A histidine on a helix of the target, a globin from Alphaproteobacteria, lay where CDR1 and CDR3 of the starting nanobody converged. A proline and small alanines offered nonpolar surface beside it, with polar and charged side chains farther out.

Target sequence: MSDEKTITLYEAIGGDATVKALVHRFYQLMDTLPEAAHCRAIHPADLTESEEKFYDYITGYLGGPPVYMQKRGHPMLRRRHFVAEIGPQERDEWLLCFRRAMDETIAHEKLREIIGTPIEKLAHHMQNKE

Starting nanobody: QWQLVESGGGLVQAGGSLRLSCTASGRIPSGDLMGWYRQTAGNEREWVAFIRNERLIRYADSVKGRFTISRDNAKNTVYLQMNSLKPEDTAVYYCARFPRTRDRSKRAPYWGQGTPVTVSS

Computed backbone of the complex, before any changes:
């Protein structure tokens, strides 16, 4: 029998090449979209480290190689790394960049919904704790 | 009607300097982010610099160390001092105001009409 029922989201979207394109485009949009200006302003001037961390995280989130876990520990521990208070406007702008990057790098609409819905719910949960 | 007007663009040789000004028709709220973007034909606008106050100033990597953004609230004006200009800096430069508000319907940026900058080699 085929193992297609067990393929990861990582494999389904095209593996490492797609994840790199997604993460790179996400930060390009943050640099270019005026609608993301407040989000960009709270990020470091050099986005290199941010991009590396997000690439490692999203690779594991999608079921790819567990690079983030091996380097940085279990993803559930990330909630213990509470960033300084980030307003709802910055989170809205972050999600805009992520949704648009997915639209541009992941062709299949259902896959974009599967990937994006938990991330949007997590961001919404963080906003409500303000 | 609240507006932004850019001035100071022009033609300059590589290595030269220009100072752009962006004057608002009314008060610029102290909590709002102000910034400069630039755009070349066929490309998306790219962020150049942001300022909210003396504690929040950001530059794109491509201009860091060469450009300085500043804000004079008494004159409702934002400046971009551009030094050591390169041909790659050729673009239309736009000033923008980004409202900081809990009202999502009032977050749309305000834009100036742009001021062209050409850096010749």
């Amino acid at each position: 029998m085929s193992d297609e029922k067990t393929i990861t989201l990582y494999e389904a979207i095209g593996g490492d090449a797609t994840v790199k394109a997604l993460v790179h485009r996400f930060y390009q949009l943050m640099d270019t979209l005026p609608e993301a200006a407040h989000c960009r302003a709270i990020h470091p001037a050099d986005l290199t480290e941010s991009e590396e961390k997000f690439y490692d995280y999203i690779t594991g989130y999608l079921g790819g190689p567990p690079v983030y876990m091996q380097k940085r520990g279990h993803p559930m521990l990330r909630r213990r790394h509470f960033v300084a208070e980030i307003g709802p406007q910055e989170r809205d702008e972050w999600l805009l960049c992520f949704r648009r990057a997915m639209d541009e790098t992941i062709a299949h609409e259902k896959l974009r919904e599967i990937i994006g819905t938990p991330i949007e719910k997590l961001a919404h949960h963080m906003q409500n704790k303000e | 009607q609240w507006q932004l007007v850019e001035s100071g663009g022009g033609l300059v040789q590589a290595g030269g300097s220009l100072r752009l000004s962006c004057t608002a028709s009314g008060r610029i709220p102290s909590g709002d982010l102000m910034g400069w973007y630039r755009q070349t034909a066929g490309n998306e606008r790219e962020w150049v610099a942001f300022i909210r106050n003396e504690r929040l100033i950001r530059y794109a990597d491509s201009v860091k160390g060469r450009f300085t953004i500043s804000r004079d609230n008494a004159k409702n004006t934002v400046y971009l001092q551009m030094n050591s200009l390169k041909p790659e800096d050729t673009a239309v430069y736009y000033c923008a105001r980004f409202p900081r508000t809990r009202d999502r319907s009032k977050r749309a940026p305000y834009w100036g009409q742009g001021t062209p900058v050409t850096v010749s080699s």

All structures and binding effects described here were inferred by computation, and none was measured. Numbering is sequential along each chain and follows no antibody scheme. Each substitution was made in the incumbent, the best binder so far, and compared with it.

## Trial 1: T101L

T101L seemed to diminish predicted affinity. In CDR3, the backbone of T101 had hydrogen-bonded to target Q89, which leucine only grazed. Binder P99 also lost its backbone hydrogen bond to target H38, and binder R100 its packing there, suggesting that the disturbance spread along the loop.

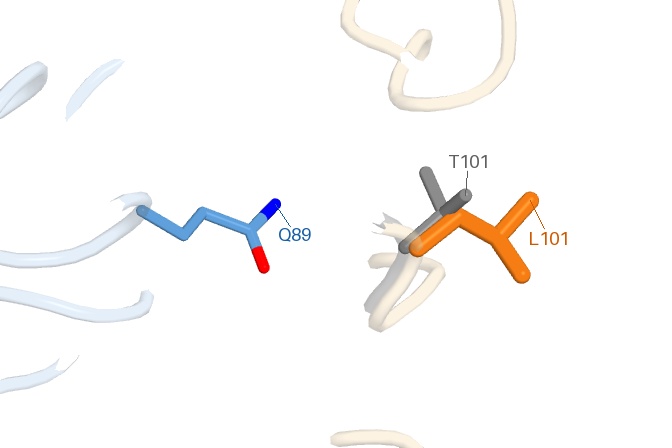
T101L beside target Q89, with the old side chain in gray, the new one in orange and target residues in blue. Dashes in these pictures mark polar contacts in a single prediction; only those that persist from model to model count as bonds in the text.

## Trial 2: L33Y

The modelled effect of L33Y was a large drop in affinity. The CDR1 leucine had rested against target A37, H38 and A41. With tyrosine, the binder could not be placed reliably, so the new contacts were unknown. The ring may have been too bulky so close to the helix.

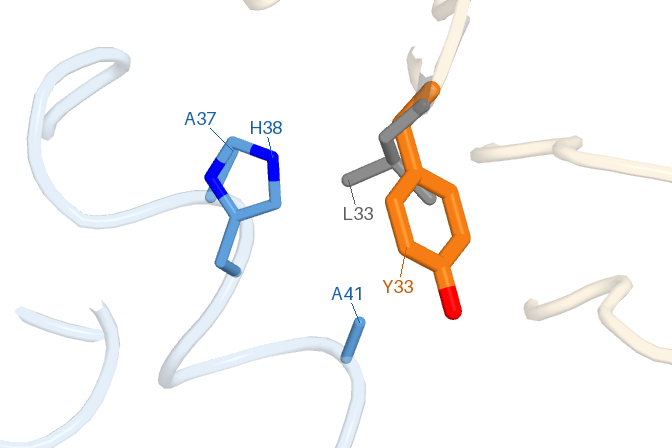
L33Y with target A37, H38 and A41.

## Trial 3: L33N

Under L33N, computed affinity moved downward. Asparagine hydrogen-bonded to the backbone of target A37 and still lay against H38, but gave up leucine's packing on the alanines. The polar bond apparently did not repay the loss of nonpolar contact.

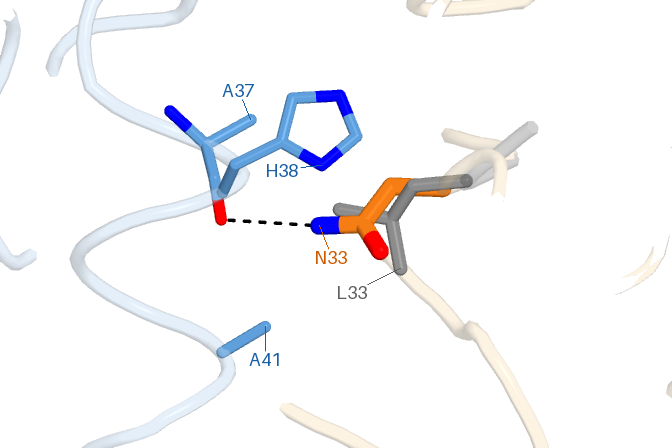
L33N alongside target A37, H38 and A41.

## Trial 4: R107S

R107S appeared to leave predicted affinity intact and was not retained. The CDR3 arginine had lain against target Q89 and formed a salt bridge with D92, whereas serine scarcely reached Q89. Binder R104 also lost its bridge to D92, and binder W47 its packing on target D31. New contact between binder R102 and target P88 may have compensated.

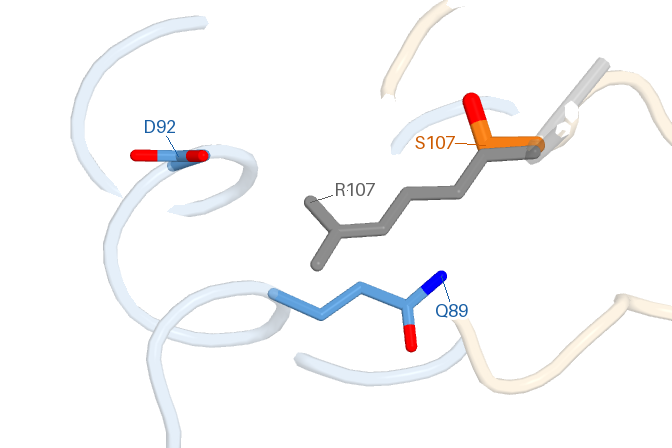
R107S with target Q89 and D92.

## Trial 5: F98W

What F98W did was lower the expected affinity. Phenylalanine at this CDR3 position had covered target P34 and A37 while its backbone hydrogen-bonded to H38. Tryptophan preserved the A37 and H38 contacts but traded packing on P34 for a hydrogen bond to that residue's backbone. The larger ring probably fitted the patch less well.

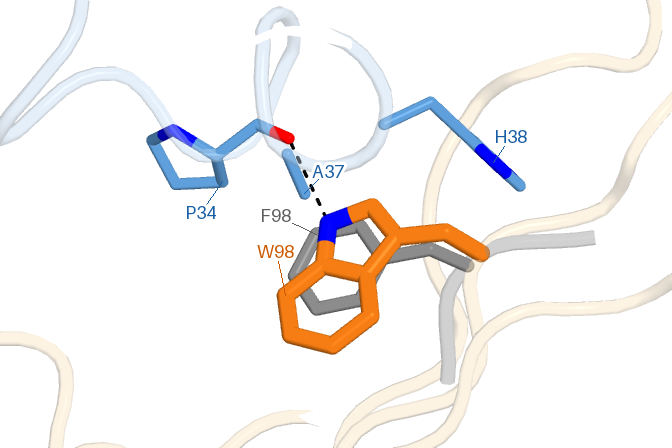
F98W near target P34, A37 and H38.

## Trial 6: F50L

Under F50L, modelled affinity hardly moved, and phenylalanine stayed. Its ring, in CDR2, had spanned target A37, R40 and A41, while leucine reached only A41. A smaller hydrophobic side chain thus seemed sufficient here.

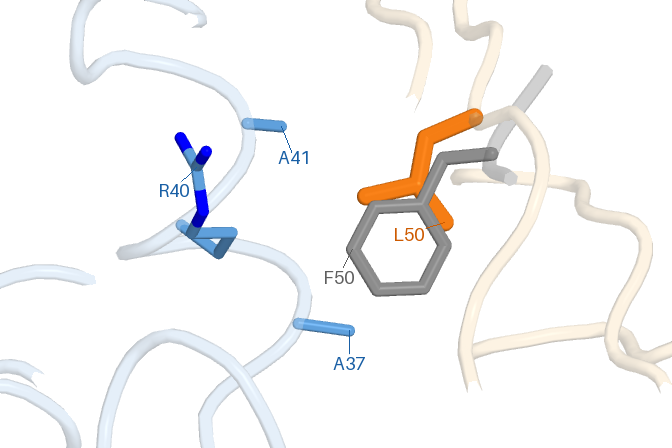
F50L with target A37, R40 and A41.

## Trial 7: L33A

L33A seemed to weaken predicted binding. Alanine made only a glancing contact with target H38, where leucine had covered A37, H38 and A41. Taken with tyrosine and asparagine, this suggested that binder position 33 needed both moderate size and nonpolar character.

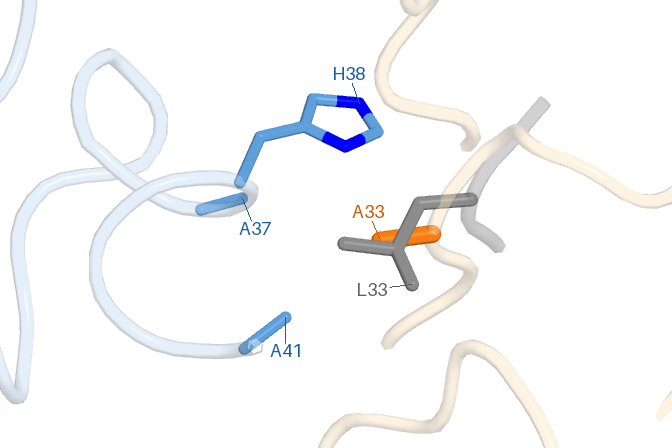
L33A beside target A37, H38 and A41.

## Trial 8: R58Y

The effect of R58Y was to keep computed affinity about the same, so the incumbent stood. The CDR2 arginine had hydrogen-bonded to the backbone of target A41 and H43. Tyrosine leaned on A41 instead, and binder W47 lost its packing against target D31. The ring contact may have roughly offset these losses.

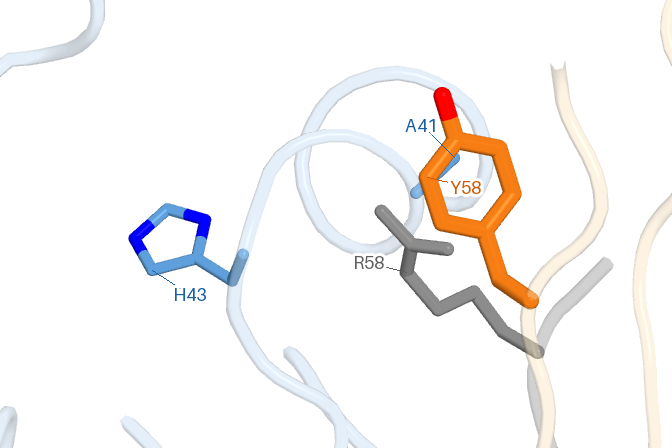
R58Y with target A41 and H43.

## Trial 9: L56K

Under L56K, predicted affinity held roughly level, and the starting design remained the incumbent. The CDR2 leucine had touched target A41, whereas lysine found no lasting partner. Packing between binder W47 and target D31 again disappeared. Neither contact appeared essential.

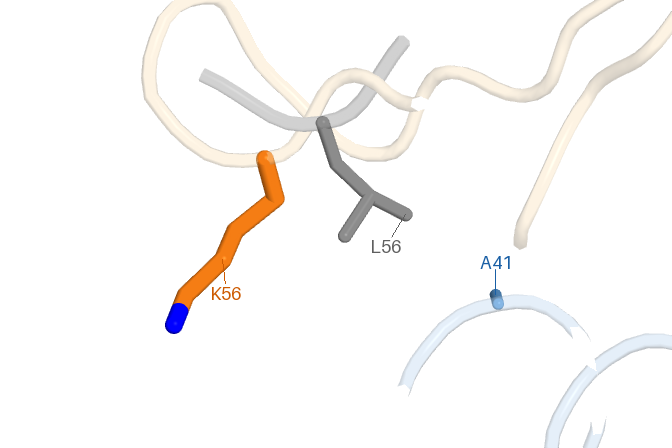
L56K near target A41.

## Trial 10: R55G

R55G seemed to enhance modelled affinity and was carried forward. Neither arginine nor glycine at this CDR2 position made persistent contact with the target, so the contacts did not explain the gain. Removing a long, positively charged side chain may have helped indirectly.

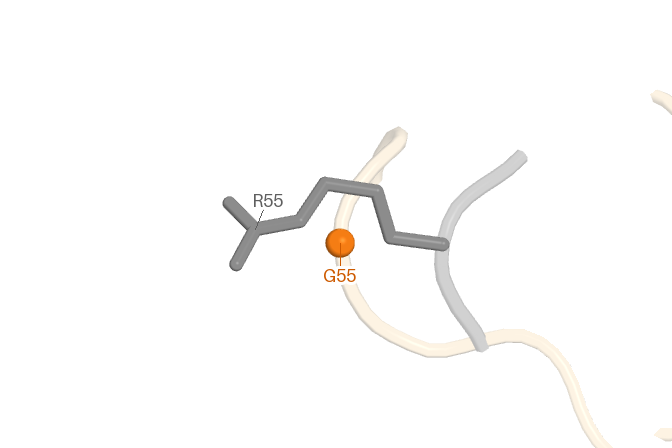
R55G, with no target residue close enough to be drawn.

## Trial 11: F98M

What F98M did was raise predicted affinity greatly, and it joined R55G in the incumbent. Like phenylalanine, methionine lay against target P34 and A37 and hydrogen-bonded through its backbone to H38.

The differences lay elsewhere. In the binder framework, Y37 gained packing on target P34 relative to the previous incumbent, E44 formed a salt bridge with target R25, and W47 made a backbone-to-backbone hydrogen bond with target D31. Lost were the packing of binder L33 on target A41, the hydrogen bond of binder E44 to target T32, and a salt bridge from binder R52 to target E90. A slimmer, flexible side chain may have let the nanobody settle more favorably than either aromatic ring allowed.

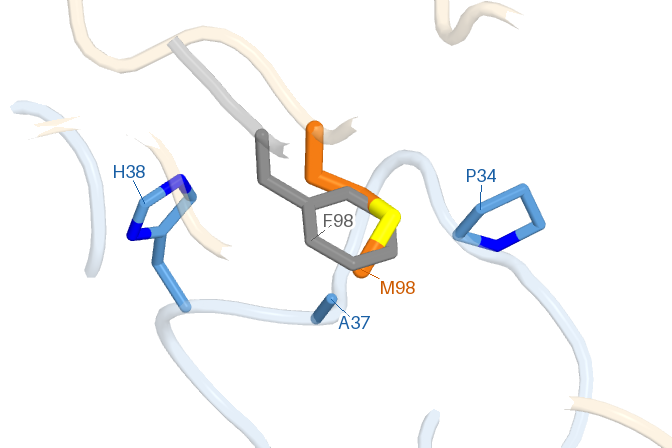
F98M with target P34, A37 and H38.

## Trial 12: R104H

Under R104H, expected affinity was essentially unmoved, and arginine was kept. Its salt bridge from CDR3 to target D92 gave way to a marginal histidine contact. As with R107S, charge pairing with D92 seemed to contribute little net benefit.

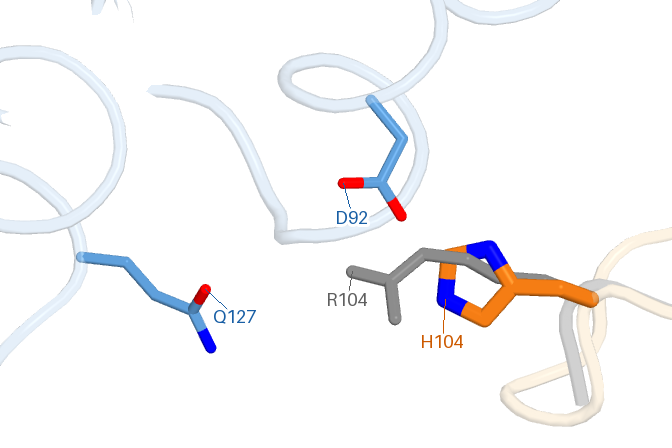
R104H beside target D92 and Q127.

## Trial 13: R100S

R100S appeared to preserve computed affinity and was not adopted. The CDR3 arginine had packed against and hydrogen-bonded to target H38, and had paired with E90. Serine merely brushed target H38 and Q89. The contacts did not account for this tolerance, although the cost of ordering and desolvating an arginine can cancel much of its benefit.

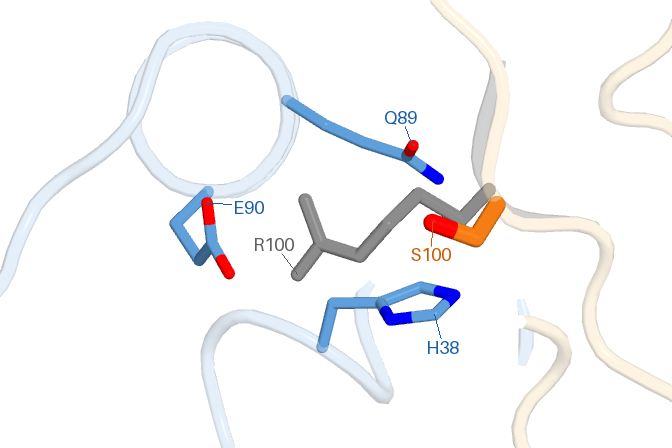
R100S with target H38, Q89 and E90.

## Trial 14: P109K

The predicted consequence of P109K was lower affinity. Proline and lysine at this CDR3 position both rested on target P34 and E35, and binder R100 even gained a hydrogen bond to target Q89. The contacts therefore left the decline unexplained. Proline's rigidity may have helped to hold the loop in shape.

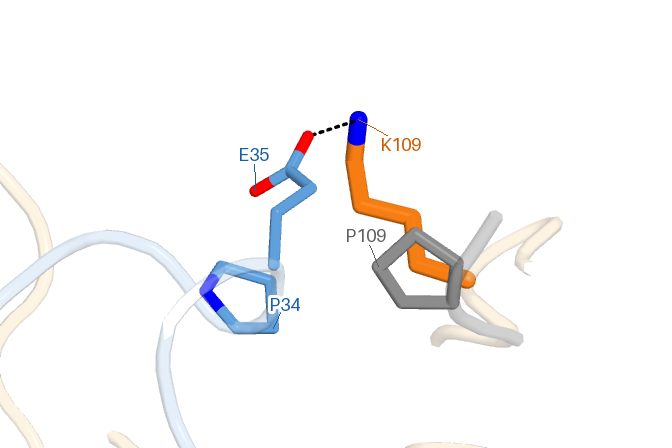
P109K near target P34 and E35.

## Trial 15: L33T

Under L33T, modelled affinity fell. Threonine replaced leucine's packing on target A37 and H38 with a hydrogen bond to H38, while the binder's P99 backbone and R100 lost their own hydrogen bonds to that histidine. As with asparagine, a small polar residue seemed a poor substitute for leucine's nonpolar fit.

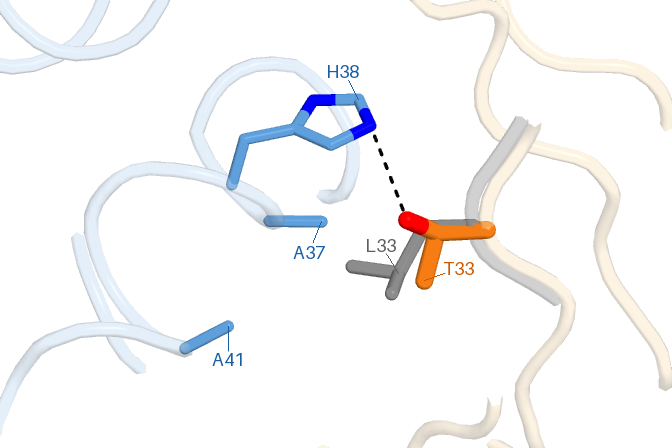
L33T with target A37, H38 and A41.

## Trial 16: F50Y

F50Y seemed to reduce predicted affinity. Tyrosine covered target A37, R40 and A41 just as phenylalanine had, so no lost contact explained the result. Since leucine had been tolerated earlier, the added hydroxyl was a plausible cause, perhaps through crowding or burial without a partner.

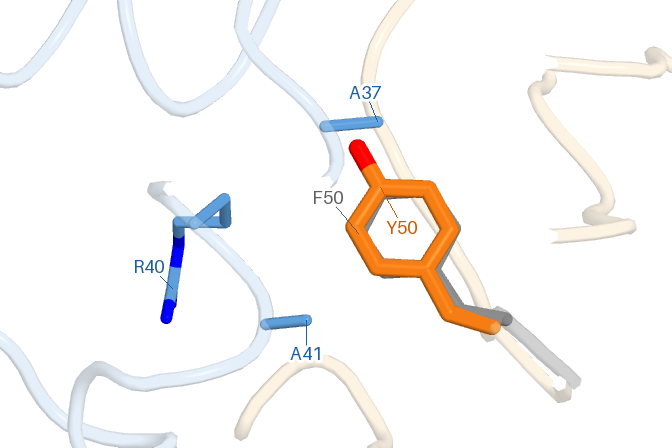
F50Y alongside target A37, R40 and A41.

## Trial 17: G55D

The result of G55D was little change in computed affinity, and glycine remained. Aspartate likewise formed no stable contact with the target. Its tolerance suggested that the earlier gain at binder position 55 came from removing arginine more than from glycine's flexibility.

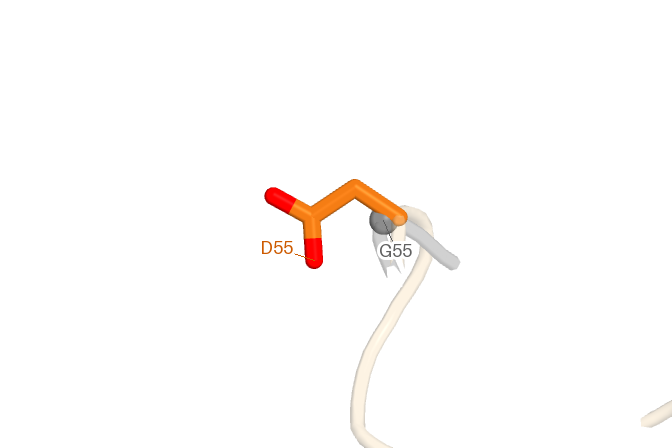
G55D, with no target residue near enough to be shown.

## The final design

The best design overall carried R55G/F98M. It was predicted to bind far more strongly than the starting nanobody, and its interface was modelled with confidence.

Final sequence: QWQLVESGGGLVQAGGSLRLSCTASGRIPSGDLMGWYRQTAGNEREWVAFIRNEGLIRYADSVKGRFTISRDNAKNTVYLQMNSLKPEDTAVYYCARMPRTRDRSKRAPYWGQGTPVTVSS

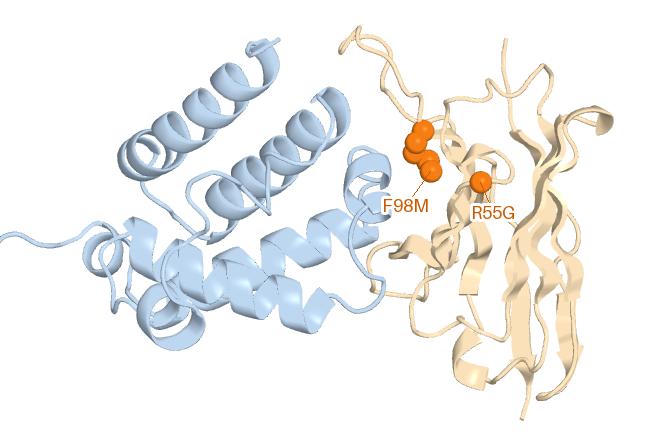
The whole final complex, with the target in pale blue, the binder in pale orange and the R55G/F98M positions as orange spheres.

## What the target wanted from a binder

The predictions favored well-fitted nonpolar side chains around target P34, A37 and H38. On the binder, this meant leucine at 33, methionine in preference to an aromatic ring at 98, proline at 109, and phenylalanine or leucine at 50. Threonine was preferred to leucine at 101, within a CDR3 stretch whose backbone bonded to target H38 and Q89. Binder framework residues Y37, E44, W47 and W111 extended the interface over target R25, D31, T32, P34 and R40, but were never varied.

Binder positions 56, 58, 100, 104 and 107 each tolerated the single substitution tried, even when salt bridges were lost, and position 55 fared better without arginine. The predictions argued against tiny, polar or bulky aromatic residues at 33, tyrosine at 50, tryptophan at 98 and lysine at 109. At the center of this site, they consistently favored keeping nonpolar packing over exchanging it for a new hydrogen bond.